# Minibinder mutants against a Brevundimonas uracil-DNA glycosylase-like protein

The target is a uracil-DNA glycosylase-like domain-containing protein from Brevundimonas. Its site comprises an exposed strand edge and neighbouring helices, with largely nonpolar side chains bordered by charged ones.

Target sequence: MGAQQGTPKFDPLDGGDEAEILVLLETPAPGPQADRLVSIDNPTGTARNLKRAMEAAGLDRRRIVLWNTVPWLRSGSARPLTRQEIASGLATLEGLVTPLHRLRAAVLCGRVAAMAAPTLTRLRPEVELCLAPHPSPTFINTAPEHRLGLQAAFAWAAALITP

Starting binder, 76 residues: MKILRIDVLSKKGDKDAFEVREMADGTYYVWEFEALEGGIFRIFSRKLEDKDKEIKEVIKKIEKEFKEILSIENFE

This is the structural model for those sequences.
């Protein structure tokens, strides 16, 4: 399944199956790298914004898993996701969250990730969900409140997992 | 696809919202967006079994539990 389309891998420096927080993005940036990670250390503006907001909120990466709603690489230039692509991505969520037995919260970054809310509620009704701004520079740079909102979402999640 | 968006004023004075969407498989869900500090939203969602009937019930719930409806936007 993922091998035909090329699916970036989880970052081993993140929380793995011990993660308490899922941070859900839209889809990987286009590009040819088959061995890419989904990582706050990637050399992209999105990764830098995530890292900065997590650091500002005091959210340790070892407590999160970072993933995409539509997780596979798509060929060609960036283009809007279709309804069928989104539905296909949502269908993969069960495999994503089933091993996350410690999961307490999901931060849904952007409108595509927000479409995961019904599926996540069905699969894990105990997990709290938050809509946050997408960390992409093209969105974050449009207003300072987007940066502050992303940080606030991570602070909210951190507070849920801090006894 | 969005079907309906209802912006509401909570009794605490926050701008909350309800949004009904049709999913790709033809099922309908309502999202409730509850404002939190920092301009972010906690999300609750549930499936609608009878869309038209349950939308009326959502509006009745809003009239009971919220201060007022600020706007209604139809996308169909």
């Amino acid at each position: 399944m993922g091998a035909q389309q090329g699916t970036p891998k989880f970052d081993p420096l993140d929380g793995g199956d011990e993660a308490e927080i899922l941070v859900l993005l839209e889809t990987p940036a286009p590009g040819p790298q088959a061995d890419r990670l989904v990582s706050i250390d990637n050399p992209t503006g999105t990764a830098r914004n995530l890292k900065r907001a997590m650091e500002a909120a005091g959210l340790d990466r070892r407590r999160i898993v970072l993933w995409n709603t539509v997780p596979w690489l798509r060929s060609g230039s960036a283009r809007p996701l279709t309804r069928q692509e989104i539905a296909s991505g949502l269908a993969t969520l069960e495999g994503l969250v089933t091993p996350l037995h410690r999961l307490r919260a999901a931060v849904l970054c952007g409108r595509v990730a927000a479409m995961a809310a019904p599926t996540l509620t069905r699969l894990r009704p105990e997990v709290e969900l938050c809509l946050a701004p997408h960390p992409s520079p093209t969105f974050i740079n449009t207003a300072p409140e987007h940066r502050l909102g992303l940080q606030a979402a991570f602070a909210w999640a951190a507070a849920l997992i801090t006894p | 696809m969005k079907i309906l968006r209802i912006d509401v004023l909570s009794k605490k004075g926050d701008k909350d919202a309800f949004e009904v969407r049709e999913m790709a498989d033809g099922t309908y869900y309502v999202w409730e967006f509850e404002a939190l500090e920092g301009g972010i939203f906690r999300i609750f969602s549930r499936k609608l079994e009878d869309k038209d009937k349950e939308i009326k019930e959502v509006i009745k719930k809003i009239e009971k539990e919220f201060k007022e409806i600020l706007s209604i936007e139809n996308f169909e």

All structures and binding outcomes described here are computed, not measured.

Initially, binder Phe41 and Ile43, on strand 4, form backbone hydrogen bonds with target Leu131 and Leu129, respectively. On binder strand 3, Tyr29 and Trp31 cover target Pro118. Each mutant is compared with its parent, the best design so far.

## 1. Phe44 to Lys

Binder Phe44 to Lys is a large predicted loss for binding. Phe44, on strand 4, has no persistent target contact, and the mutant cannot be placed reliably. The contacts do not explain the loss, and the parent stands.

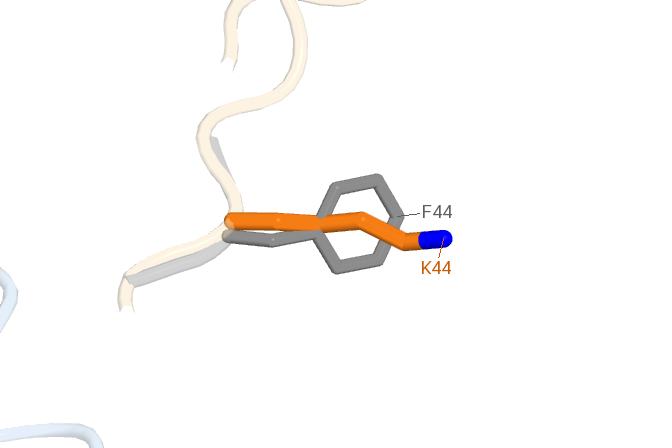
Phe44 to Lys, with the old side chain gray and the new orange; target residues, blue in other close-ups, are too distant to appear. Throughout, dashed lines are the polar contacts of just the one model drawn; the text follows the consensus of the predictions, so the two can differ.

## 2. Tyr29 to Leu and Phe33 to Leu

In the model, Tyr29 to Leu with Phe33 to Leu makes the binder hold less tightly. The parent's rings rest on target Pro118 and Leu131, respectively, while the mutant's position is uncertain. Leucine may cover these surfaces less well, but neither mutation is isolated. Both are dropped.

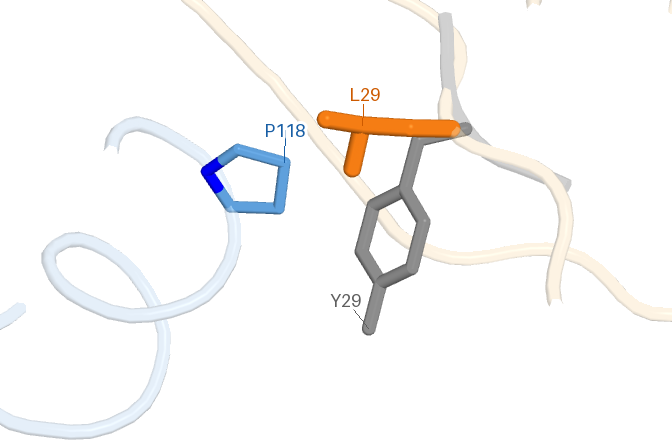
Tyr29 to Leu, overlaid on the parent's pose beside target Pro118.

## 3. Arg21 to Pro

The binder bearing Arg21 to Pro is predicted to fall far short of the parent. Arg21 only grazes target Arg111 and Met115, yet the mutant has no dependable binding mode. Proline lacks a backbone NH and probably disrupts strand 2. Arg21 stays.

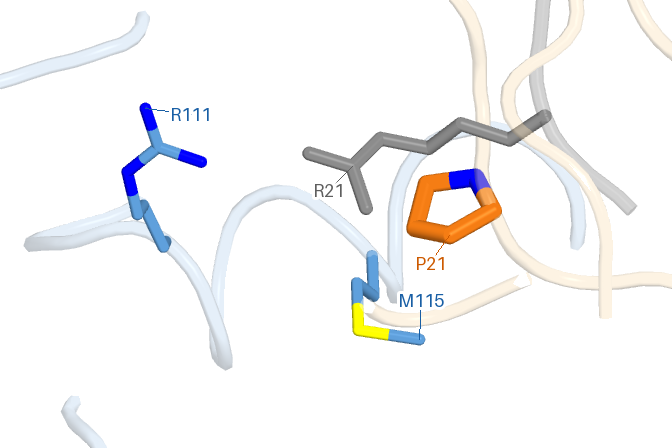
Arg21 to Pro, with target Arg111 and Met115.

## 4. Glu19 to His and Gly38 to Glu

On this prediction, binder Glu19 to His with Gly38 to Glu would make binding much weaker. Glu19, on strand 2, has no lasting target contact, while loop residue Gly38 skims target Gly149 and Ala152. The mutant's placement is unresolved. Glutamate might strain the loop or repel target Glu145, but either mutation could be responsible, and neither is kept.

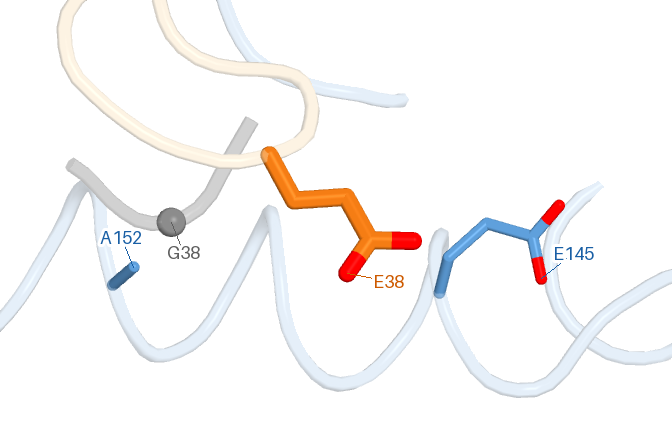
Gly38 to Glu, with target Glu145 and Ala152.

## 5. Phe41 to Tyr

Binder Phe41 to Tyr is a computed loss for binding. Phe41 pairs with target Leu131 through its backbone, which tyrosine could also do, but no reliable complex emerges. The added hydroxyl may be poorly accommodated in nonpolar surroundings. Phe41 is retained.

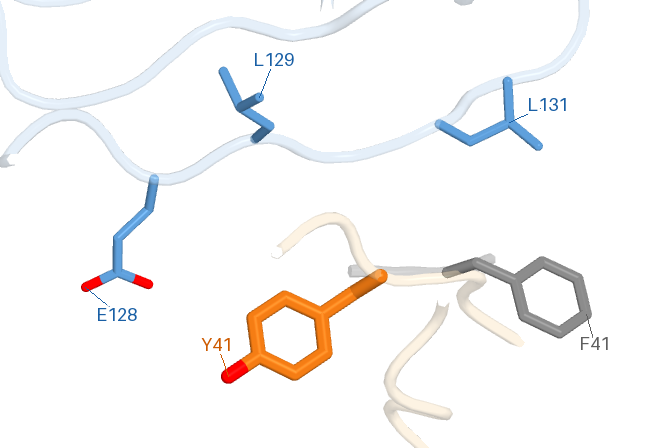
Phe41 to Tyr, with target Glu128, Leu129 and Leu131.

## 6. Arg21 to Met and Ile43 to Val

As modelled, Arg21 to Met with Ile43 to Val greatly loosens the binder's hold. In the parent, Arg21 contacts the target lightly, whereas Ile43 lies against target Cys130 and Leu131. Valine may underfill that space, although the mutant's pose is uncertain and the two effects cannot be separated. The parent stands.

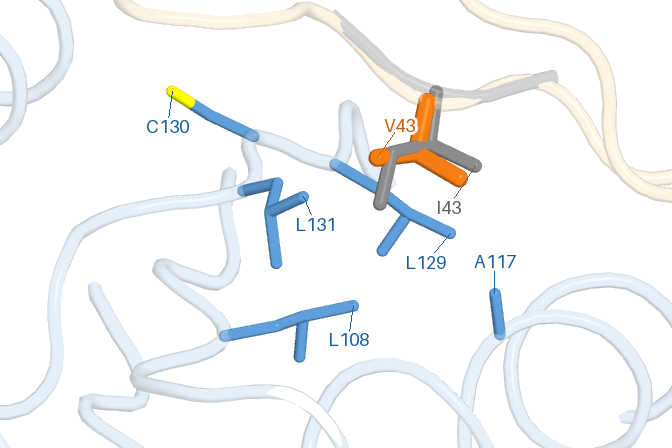
Ile43 to Val, with target Leu108, Ala117, Leu129, Cys130 and Leu131.

## 7. Ala17 to Phe

The binder bearing Ala17 to Phe is predicted to outperform the parent. Neither residue steadily contacts the target. Elsewhere, binder Trp31 loses its packing against target Ala117, and binder Ser45 its hydrogen bond to target Thr121, so contacts do not explain the gain. Phenylalanine favors strands more than alanine does and may stabilize strand 2. Phe17 is carried forward.

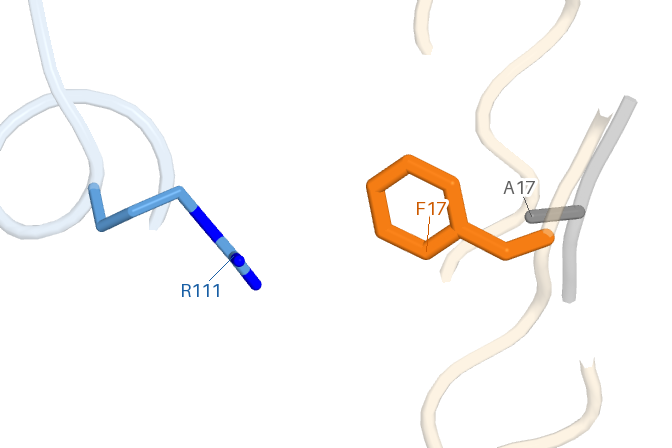
Ala17 to Phe, with target Arg111.

## 8. Met1 to Tyr

Binder Met1 to Tyr is expected to make binding much weaker. The terminal methionine only brushes target Arg83, and the mutant has no well-defined pose. So light a contact leaves the loss unexplained. Met1 stays.

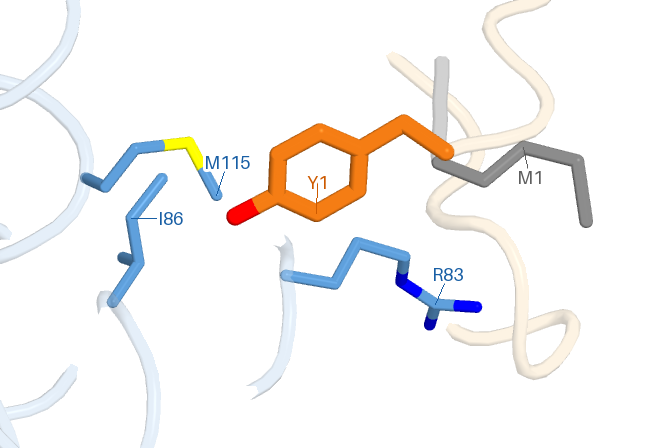
Met1 to Tyr, overlaid on the parent's pose, with target Arg83, Ile86 and Met115.

## 9. Phe44 to Lys

On the parent carrying Phe17, binder Phe44 to Lys is a predicted gain for binding. Neither side chain steadily engages the target. Only Phe17 distinguishes this mutant from mutant 1, so the effect at position 44 depends on position 17, perhaps through the binder's own fold. Lys44 is carried forward.

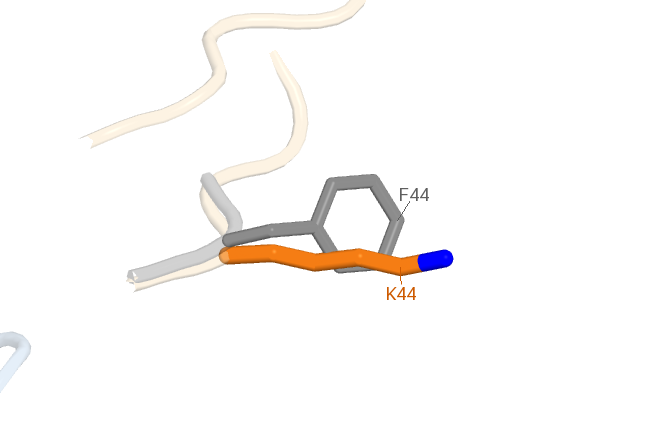
Phe44 to Lys, with no target residue close enough to be drawn.

## 10. Tyr29 to Val

In the model, Tyr29 to Val leaves the binder with far less affinity. Both residues touch target Pro118, and binder Ile43 even gains contact with target Ala117. A flat aromatic ring stacks well on proline, and valine probably offers a poorer surface. This also fits mutant 2, and Tyr29 is retained.

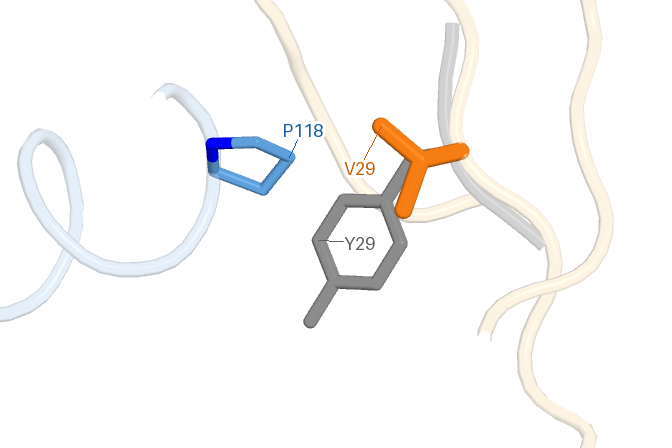
Tyr29 to Val, with target Pro118.

## 11. Ile43 to Met

The binder bearing Ile43 to Met is computed to perform far below the parent. Methionine keeps the backbone bond to target Leu129 but trades packing on that residue for target Ala114. Binder Trp31 exchanges its hydrogen bond to the Ala114 backbone for packing, binder Phe41 loses its packing against target Leu131, and binder Ala24 meets target Arg83. The longer side chain may unsettle its neighbours in this parent. Ile43 stays.

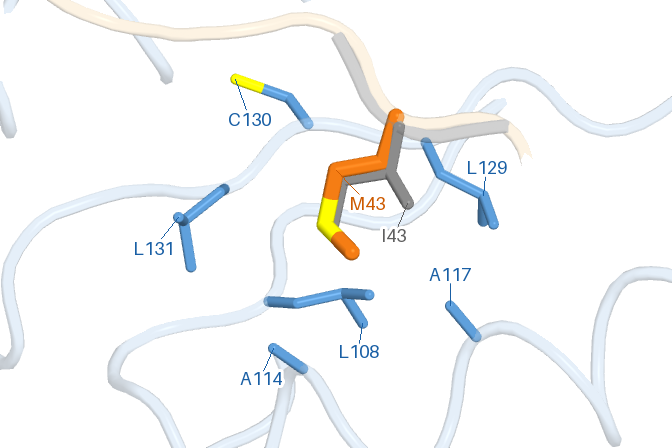
Ile43 to Met, with target Ala114, Ala117, Leu129, Cys130 and Leu131.

## 12. Glu22 to Tyr

On this prediction, binder Glu22 to Tyr would weaken binding greatly. Glu22, on strand 2, is just within reach of target Arg83, while the mutant cannot be positioned with confidence. Removing a negative charge near that arginine plausibly costs an attraction. Glu22 is kept.

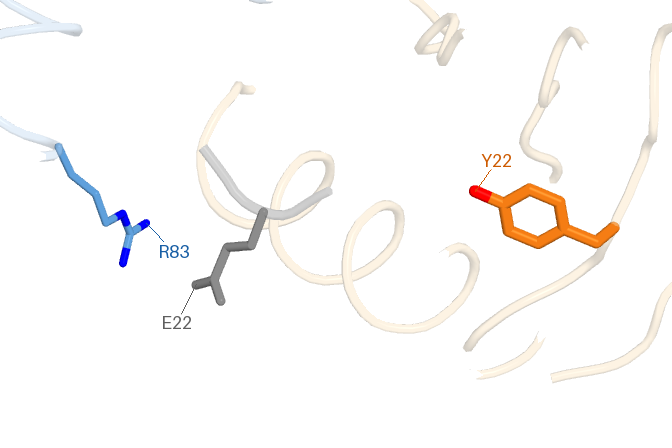
Glu22 to Tyr, overlaid on the parent's pose beside target Arg83.

## 13. Lys2 to Ile

Binder Lys2 to Ile is a modelled gain for binding. Position 2 makes no persistent target contact before or after, but binder Arg21 now rests against target Met115. Isoleucine may steady strand 1, or losing the positive charge may ease the approach to target Arg83. Ile2 is carried forward.

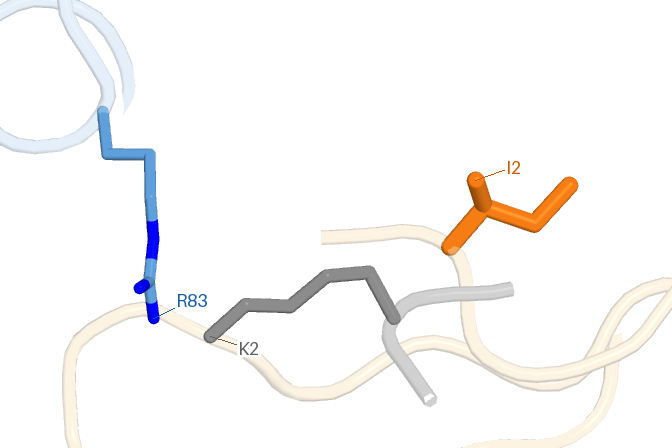
Lys2 to Ile, with target Arg83.

## 14. Arg21 to Phe and Leu36 to Trp

As computed, Arg21 to Phe with Leu36 to Trp makes the binder hold far less tightly. In the parent, Arg21 lies on target Met115 near the like charge of target Arg111, and Leu36, on strand 3, meets target Trp156. The mutant yields no trustworthy pose. Either new ring could crowd the interface, and both are dropped.

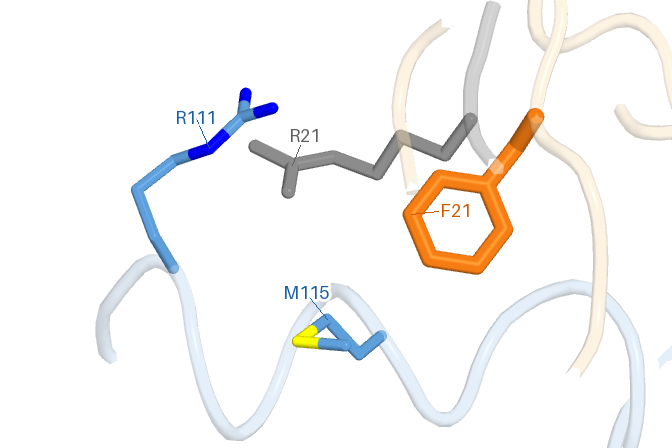
Arg21 to Phe, with target Arg111 and Met115.

## 15. Arg21 to Gln

The binder bearing Arg21 to Gln is predicted to perform about like the parent. Glutamine removes the like charge near target Arg111 but only grazes target Met115, and binder Trp31 loses its hydrogen bond to target Ala114. These effects may cancel. The parent stands.

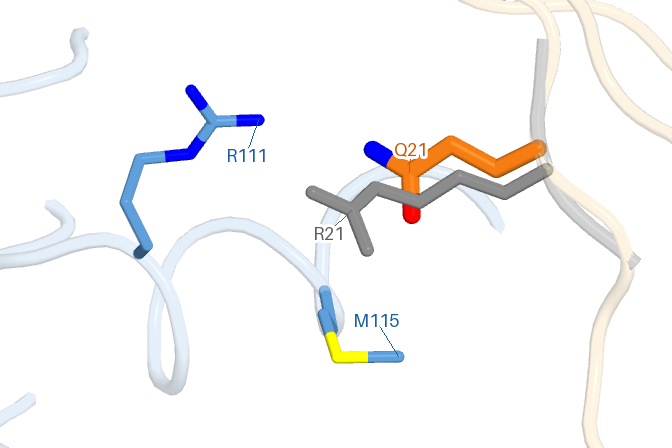
Arg21 to Gln, with target Arg111 and Met115.

## 16. Arg21 to Gln and Trp31 to Asn

Binder Arg21 to Gln with Trp31 to Asn is expected to make binding stronger. Trp31 bonds to target Ala114 and covers target Met115 and Pro118, whereas Asn31 only brushes Pro118. Gln21 now covers Met115 and Pro118 and hydrogen-bonds to the Met115 backbone. Binder Met23 leaves target Arg83 and Met115 for Pro118, and binder Ser45 settles against target Ala117 and Thr121.

Since Gln21 alone changes little, the smaller residue at 31 probably gives it room to reach the helix. Asn31 is not tested alone, and both mutations are carried forward.

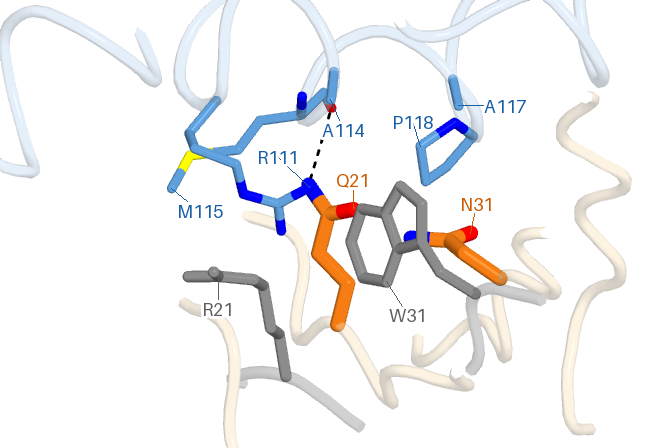
Arg21 to Gln and Trp31 to Asn, with target Arg111, Ala114, Met115, Ala117 and Pro118.

## 17. Ile43 to Met

On this parent, binder Ile43 to Met is roughly neutral for predicted binding. Methionine retains the backbone bond to target Leu129 and packing on Leu129 and Leu131, while exchanging target Cys130 for Ala114 and Ala117. Removal of binder Trp31 may provide room absent in mutant 11, although positions 2 and 21 also differ. Ile43 is retained.

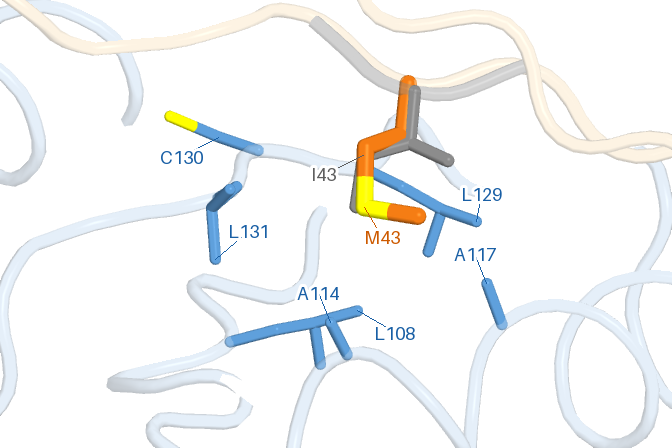
Ile43 to Met, with target Ala114, Ala117, Leu129, Cys130 and Leu131.

## The best design and the target's preferences

Mutant 16 is the best design, with far better predicted binding than the start. It carries Lys2 to Ile, Ala17 to Phe, Arg21 to Gln, Trp31 to Asn and Phe44 to Lys.

Final binder: MIILRIDVLSKKGDKDFFEVQEMADGTYYVNEFEALEGGIFRIKSRKLEDKDKEIKEVIKKIEKEFKEILSIENFE

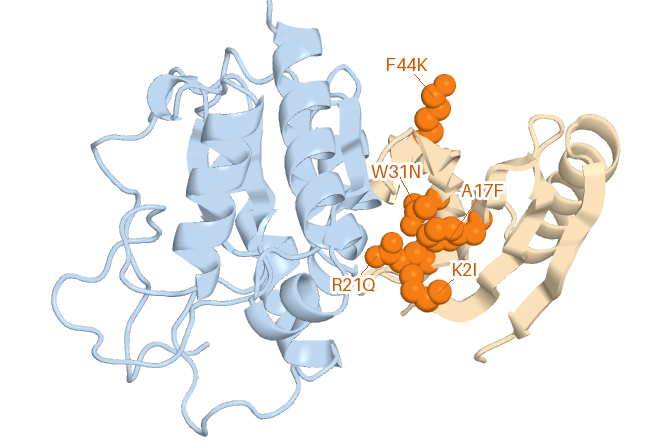
The final complex, with the target pale blue, the binder pale orange and side chains that differ from the start as orange spheres.

The predictions favor a binder strand that pairs with target Leu129 and Leu131, supported by nonpolar side chains at binder Phe33, Ile40, Phe41 and Ile43, with binder Leu36 against target Trp156. Over target Met115 and Pro118, they favor an aromatic ring at binder position 29, Met23 beside it, and neutral, hydrogen-bonding Gln21 combined with the small Asn31. Acidic residues suit the rim, where binder Glu19 and Glu22 form modelled salt bridges with target Arg111 and Arg83. Away from direct contact, the predictions favor binder Ile2 and Phe17, and Lys44 once Phe17 is present.

In the binder, they disfavor proline at 21, a small aliphatic residue at 29, and tyrosine at 1, 22 or 41. Methionine at 43 is at best tolerated and, like Lys44, needs to be judged in the design that will carry it.